Interviewer: The target is a four helix bundle protein from a Phycisphaeraceae bacterium: MPLDASYKKLPACRTSMRLASAVYALTRHFPDDEKSGLSATLKRSAAALPTRLAESHQAADPDGSARAIDGAQTALRELGAYLDVAQRLRMTSRWRFRAARRQADKLADRLGAMVDRLSEADAERIS

The starting minibinder is: MTKEKALELAYEMQDAFLQAFAEYVEAKDKDGDDDDDDDEFDDEELIFFELLVALFKLIEKLEQ

Here is the predicted structure of the unmutated complex.
């Protein structure tokens, strides 16, 4: 399978993988009796982000890219809400949540920048 | 193998895969090769990323 090196120029893709990594590492430290509920929800939420970003990069047109990025932003907000719940329930140490939140905040900034660039490109095309 | 069994296995693979990636990142960070602010994938991270994307596409196909 050939590697698509163009992903190397997409910091959001790397950040999404680092966020997923942090979520999977975080959930290993959850109590065993919570593995099927909040842990599973967190992991599935995080696992979807890299794929949404790959879809935005591979989209045939700017509308498809924008929809995929919007979906990623929504999934990221939902992940943040699940992280809030898990932290309030004290599922593991506070600083482990901080590591995941750092990656989530970084990804939110990068998604915002991607949206801004698409909006600028669309405005230029319409003129 | 039924579609339901294949989907179940694919989800198990996704979980194990991301768990392995998390361990890879933790081991890399402990060795002091910590370029967390680097915006670019290294070669291994890129391989993990592309395999995850392919697996997710398989899961989407199986859910149809």

Designer: The structures and binding effects are computed, not measured, and may be mistaken.

Interviewer: Tell me if A to V at binder position 22 compromises binding.

Designer: It doesn't; predicted binding strengthens. On the binder's first helix, alanine rests against target S21, while valine also reaches target Y24 and A25. The larger nonpolar side chain probably fills that surface better. This becomes the running best.

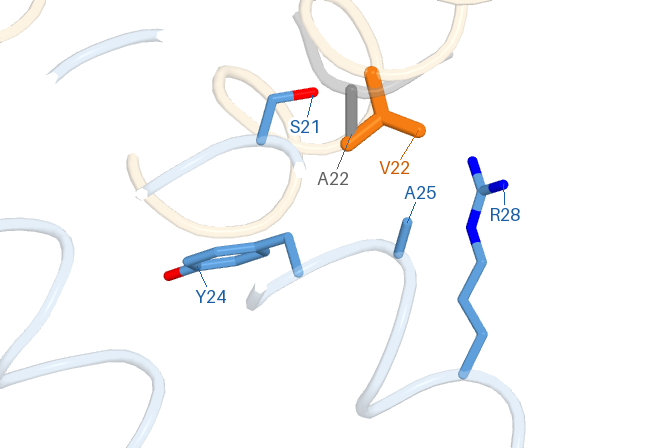
A to V at position 22 near target S21, Y24 and A25, with the old side chain gray, the new orange and target residues blue. These views use one predicted model apiece and draw its polar contacts as dashes; the text follows the consensus of the predictions, so the two can differ.

Interviewer: Is binding impaired by E to D at position 45?

Designer: Yes, the prediction is impaired binding. From the binder's second helix, glutamate forms salt bridges with target R14 and R18. Aspartate keeps the charge but only grazes R14, so reach seems to matter. Glutamate stays.

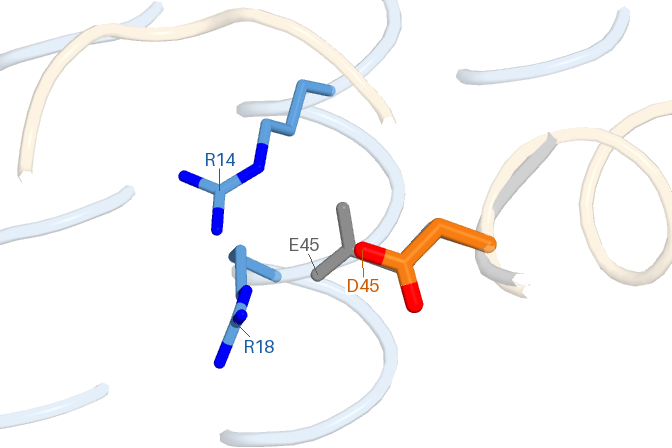
E to D at position 45, beside target R14 and R18.

Interviewer: Do E to L at position 45 and F to Y at 49 reduce affinity?

Designer: Yes, predicted affinity falls sharply, and no reliable bound arrangement emerges. Leucine cannot form glutamate's salt bridges, and tyrosine adds a hydroxyl where binder F49 meets the largely nonpolar target Y7, C13, M17, P50 and A54. Either could be responsible.

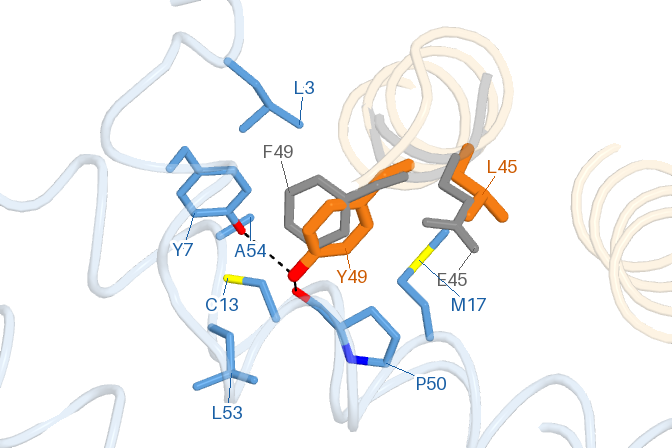
F to Y at position 49 and E to L at 45, with target C13, M17 and P50.

Interviewer: Is D to E at position 29, with F to V at 49, an upgrade?

Designer: No, a large predicted downgrade, leaving the binder's placement uncertain. Valine may be too small for the ring's hydrophobic patch, though the other mutation could disturb binder D29's salt bridge to target R18.

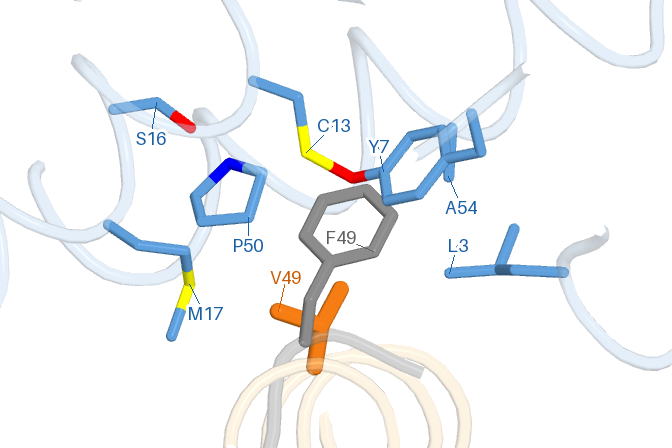
F to V at position 49, among target Y7, C13, M17 and A54.

Interviewer: Tell me if V to E at position 22, E to R at 50 and K to N at 57 compromise binding.

Designer: Yes, modelled binding suffers badly. Position 22 gains a salt bridge to target R28 but leaves Y24 and A25. On the second helix, position 50 loses target L3, D4 and Y7, and the shorter asparagine loses lysine's hydrogen bond to target Q58.

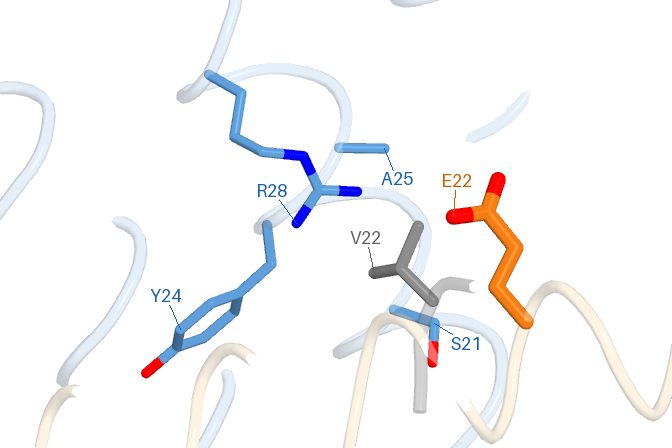
V to E at position 22, near target Y24, A25 and R28.

Interviewer: Is binding impaired by F to W at position 41, D to Y at 43 and F to I at 56?

Designer: Yes, it's predicted to weaken. In the binder's loop, tryptophan gains target K8 but loses Y7 and M17. Tyrosine trades a salt bridge with target K8 for contact with L3, and isoleucine loses target A48.

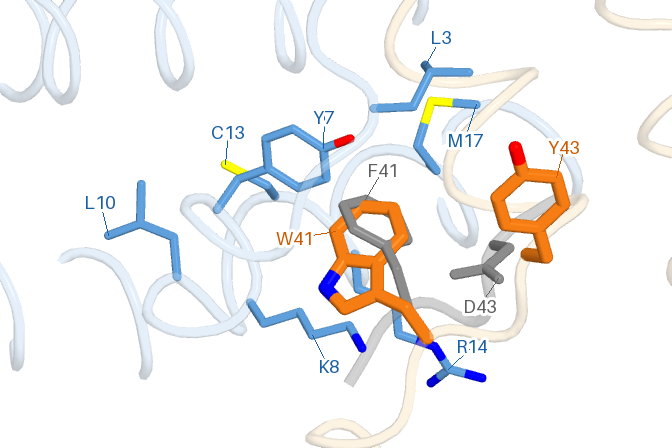
F to W at position 41 and D to Y at 43, with target L3, K8 and M17.

Interviewer: Do L to K at position 18, E to R at 40 and L to F at 52 reduce affinity?

Designer: Yes, computed affinity drops steeply. All three keep their contacts, and phenylalanine adds target A47, but binder D15 loses its hydrogen bond to target Y24, and binder V22 leaves target Y24 and A25. Added bulk, or positive charge facing an arginine-rich surface, may shift the binder.

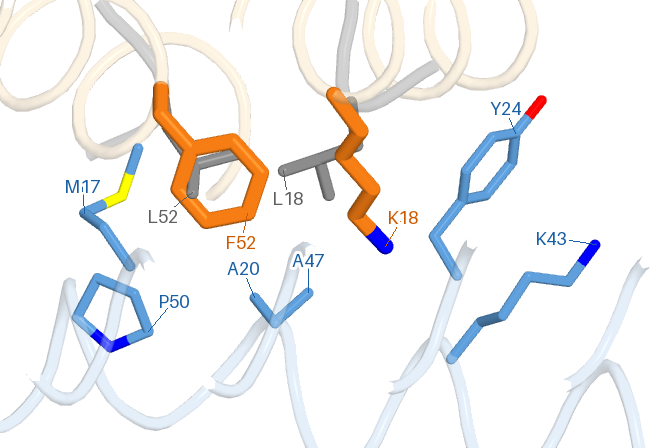
L to F at position 52 and L to K at 18, with target M17, Y24 and A47.

Interviewer: Is E to F at position 26, with F to E at 41, an upgrade?

Designer: No, a severe predicted downgrade, with no trustworthy complex. Binder E26 pairs with target R28, and binder F41 nestles against target Y7, C13, R14 and M17. Each replacement presumably offers unsuitable chemistry.

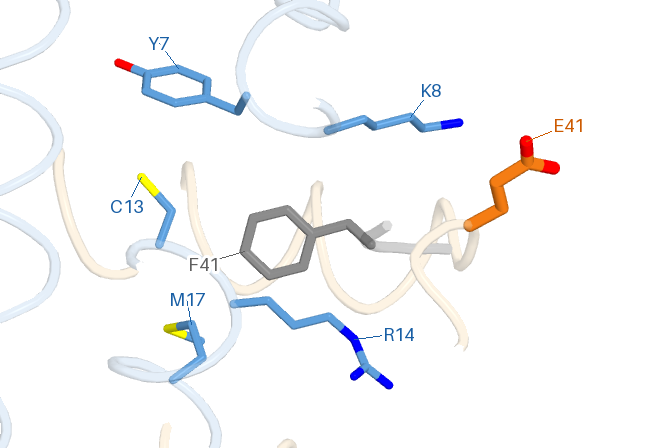
F to E at position 41, laid onto the earlier design's pose, near target Y7, C13 and M17.

Interviewer: Tell me if Q to L at position 14 and F to Q at 21 compromise binding.

Designer: No, predicted binding is about the same. On the first helix, leucine settles against target A47, while glutamine keeps target M17 and hydrogen-bonds to S21. A ring at 21 seems dispensable in this pairing. The running best stands.

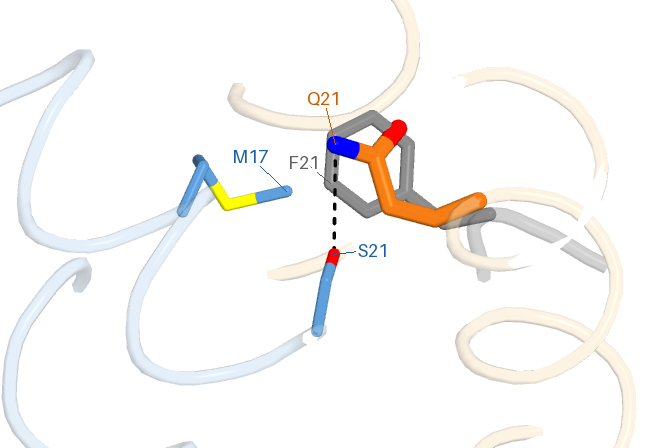
F to Q at position 21, beside target M17 and S21.

Interviewer: Is binding impaired by Y to D at position 11, D to M at 15 and I to L at 47?

Designer: Yes, heavily, in the prediction. Position 11 still only brushes target R44. Methionine touches target Y24 without aspartate's hydrogen bond, and position 47 loses target L3. Binder V22 and V25 also lose contacts, suggesting a less snug first helix.

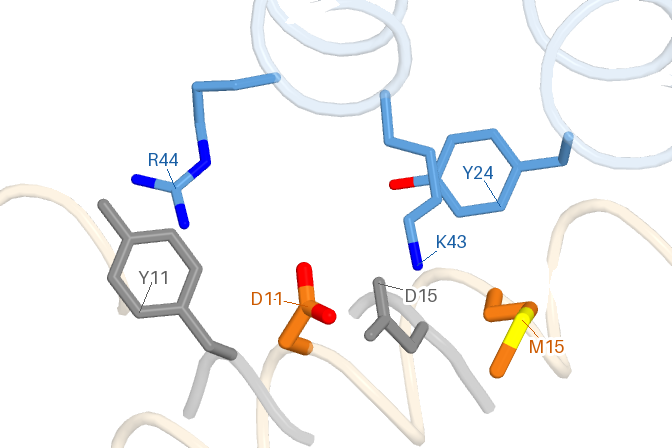
D to M at position 15 and Y to D at 11, with target Y24, K43 and R44.

Interviewer: Do F to E at position 41 and F to Y at 56 reduce affinity?

Designer: Yes, expected affinity is far lower. Tyrosine keeps target A47, A48 and T51, while glutamate abandons the patch around target C13 and M17 for a salt bridge with K9. I suspect that lost packing, though neither mutation is isolated.

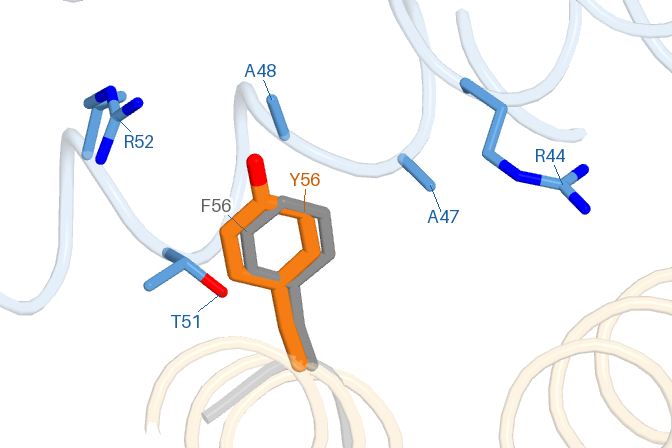
F to Y at position 56, near target A47, A48 and T51.

Interviewer: Is combining D to Y at position 29, E to A at 45 and L to V at 46 an upgrade?

Designer: No, a major computed downgrade, with no dependable placement. Two acids that pair with target R18 disappear, and the side chain against target L3 and Y7 shrinks. Any of these could contribute.

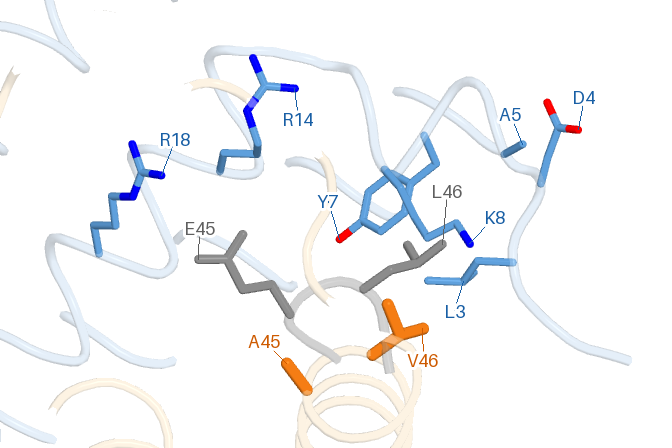
L to V at position 46 and E to A at 45, with target Y7, R14 and R18.

Interviewer: Tell me if L to I at position 46 and F to L at 48 compromise binding.

Designer: Yes, predicted binding is much weaker. Isoleucine loses target L3 and Y7, while position 48 skims target M17 either way. Branching next to the backbone may fit poorly at 46.

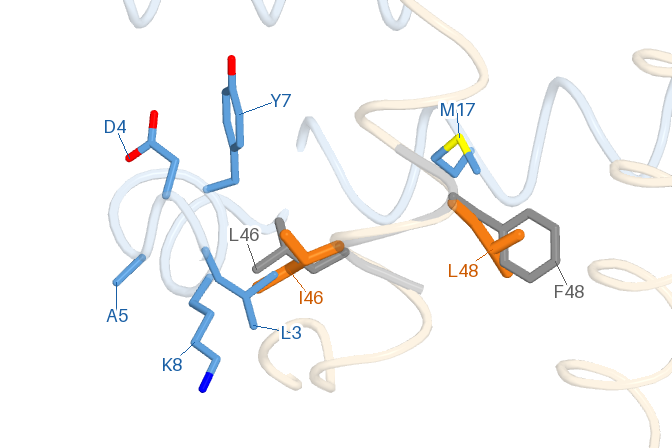
L to I at position 46 and F to L at 48, with target L3, Y7 and M17.

Interviewer: Is binding impaired by D to H at position 38 and L to R at 52?

Designer: Yes, modelled binding is greatly impaired. Position 38 loses only a faint touch on target R14. Arginine hydrogen-bonds to target A47's backbone but loses P50, and its charge probably sits badly beside target M17.

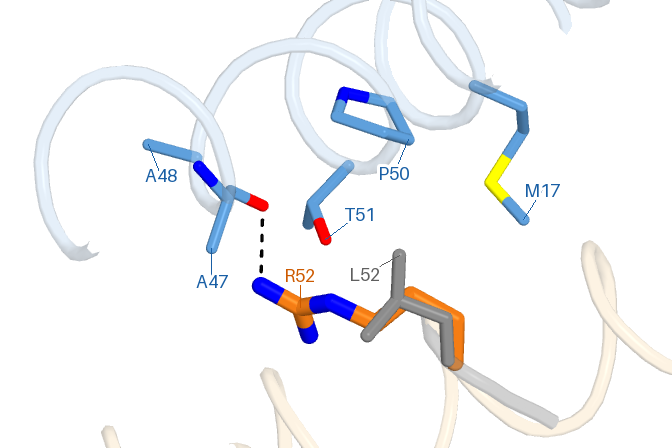
L to R at position 52, near target M17, A47 and P50.

Interviewer: Do Q to F at position 19 and F to Y at 21 reduce affinity?

Designer: No, they raise predicted affinity. Glutamine hardly reaches target Y24 and R28, whereas phenylalanine lies against both, plausibly because rings pack well with aromatic and arginine side chains. Tyrosine keeps target M17 and S21, and binder Q14 and D15 gain polar contacts with target R44. Both mutations join the running best and share the credit.

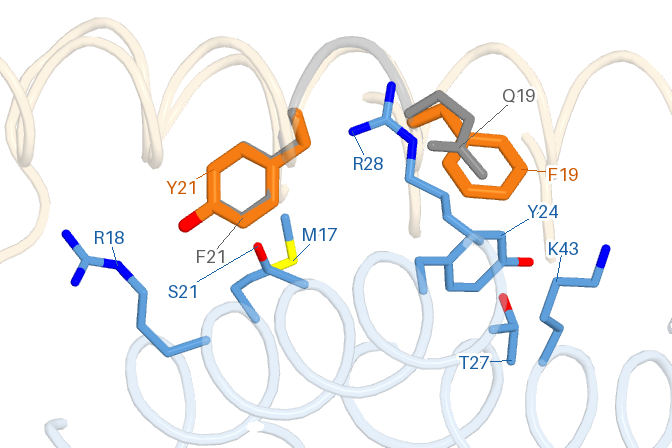
F to Y at position 21 and Q to F at 19, with target M17, S21, Y24 and R28.

Interviewer: Is D to F at position 34 an upgrade?

Designer: No, more of a predicted sidegrade. This loop position goes from grazing target R14 and R18 to resting on R18, without evident benefit. Aspartate stays.

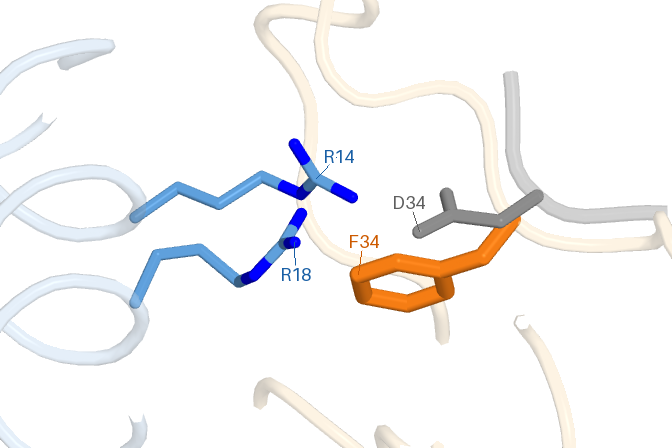
D to F at position 34, beside target R14 and R18.

Interviewer: Tell me if A to G at position 20, together with D to F at 34, compromises binding.

Designer: No, computed binding is essentially unchanged. Neither residue at 20 holds a target contact, and phenylalanine again meets target R18. Gains in the loop may offset losses along the first helix. Neither mutation is kept.

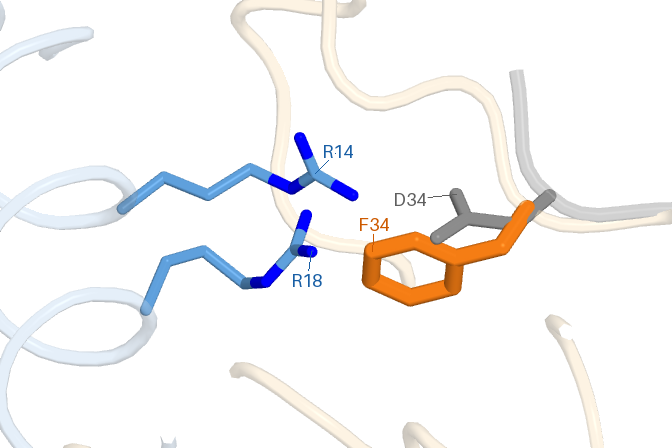
D to F at position 34 in this trial, with target R14 and R18.

Interviewer: Is binding impaired by D to S at position 42, L to F at 46 and F to Q at 56?

Designer: Not at all; predicted binding is enhanced. Serine gives up a marginal touch on target K8, phenylalanine keeps target Y7 and K8 but loses L3, and glutamine keeps target A48 and T51 but loses A47. Those losses don't explain the gain, though a new backbone hydrogen bond between binder F41 and target K8 may help. All three enter the running best.

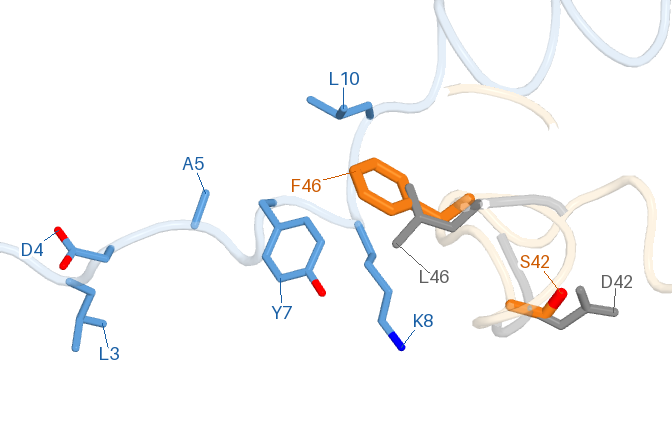
L to F at position 46 and D to S at 42, with target L3, Y7 and K8.

Interviewer: Do F to M at position 19, F to W at 49 and E to D at 60 reduce affinity?

Designer: Yes, they lower predicted affinity. Positions 19 and 60 keep their partners, while tryptophan exchanges target P50 for Y7, and binder D36 loses a salt bridge to target R102. The bigger ring may fit less well.

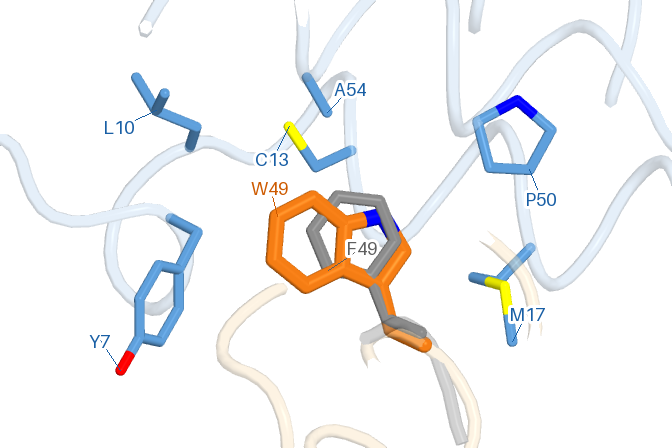
F to W at position 49, among target Y7, C13, M17 and P50.

Interviewer: Which design comes out best overall?

Designer: The one carrying binder F19, Y21, V22, S42, F46 and Q56. Its modelled interface is confident, and it is predicted to bind far better than the start: MTKEKALELAYEMQDAFLFAYVEYVEAKDKDGDDDDDDDEFSDEEFIFFELLVALQKLIEKLEQ

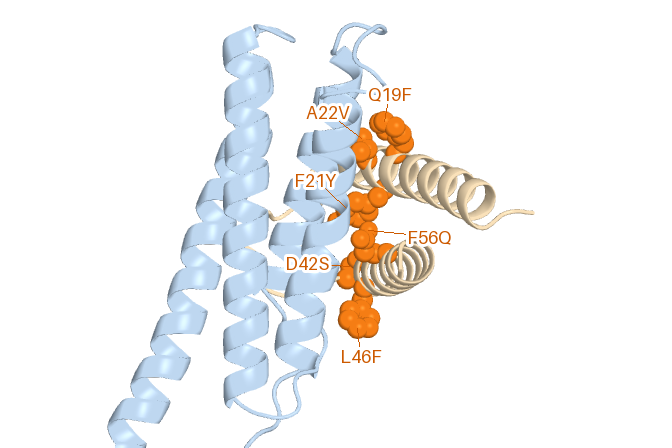
The whole final complex, with the target pale blue, the binder pale orange and side chains that differ from the start as orange spheres.

Interviewer: What does this target want from a binder?

Designer: The predictions favor a hydrophobic center: binder F41, F49 and L52 around target M17, with binder F46 against target Y7 and K8. On the first helix, they favor valine at 22, the only gain traced to a single mutation, and rings at 19 and 21. Position 56 can accept polar glutamine.

Around that center, they favor acids that reach the target's positive charges, most clearly glutamate at 45 for target R14 and R18. Binder D15 pairs with target K43 and R44, binder E23 and E26 with target R28, and the acidic loop adds further salt bridges.

They disfavor shortening binder E45. Judging only from combined mutations, they also disfavor replacing binder F41 or F49, placing valine or isoleucine at 46, enlarging position 52, and putting charge at the nonpolar positions 18, 22, 41 or 52.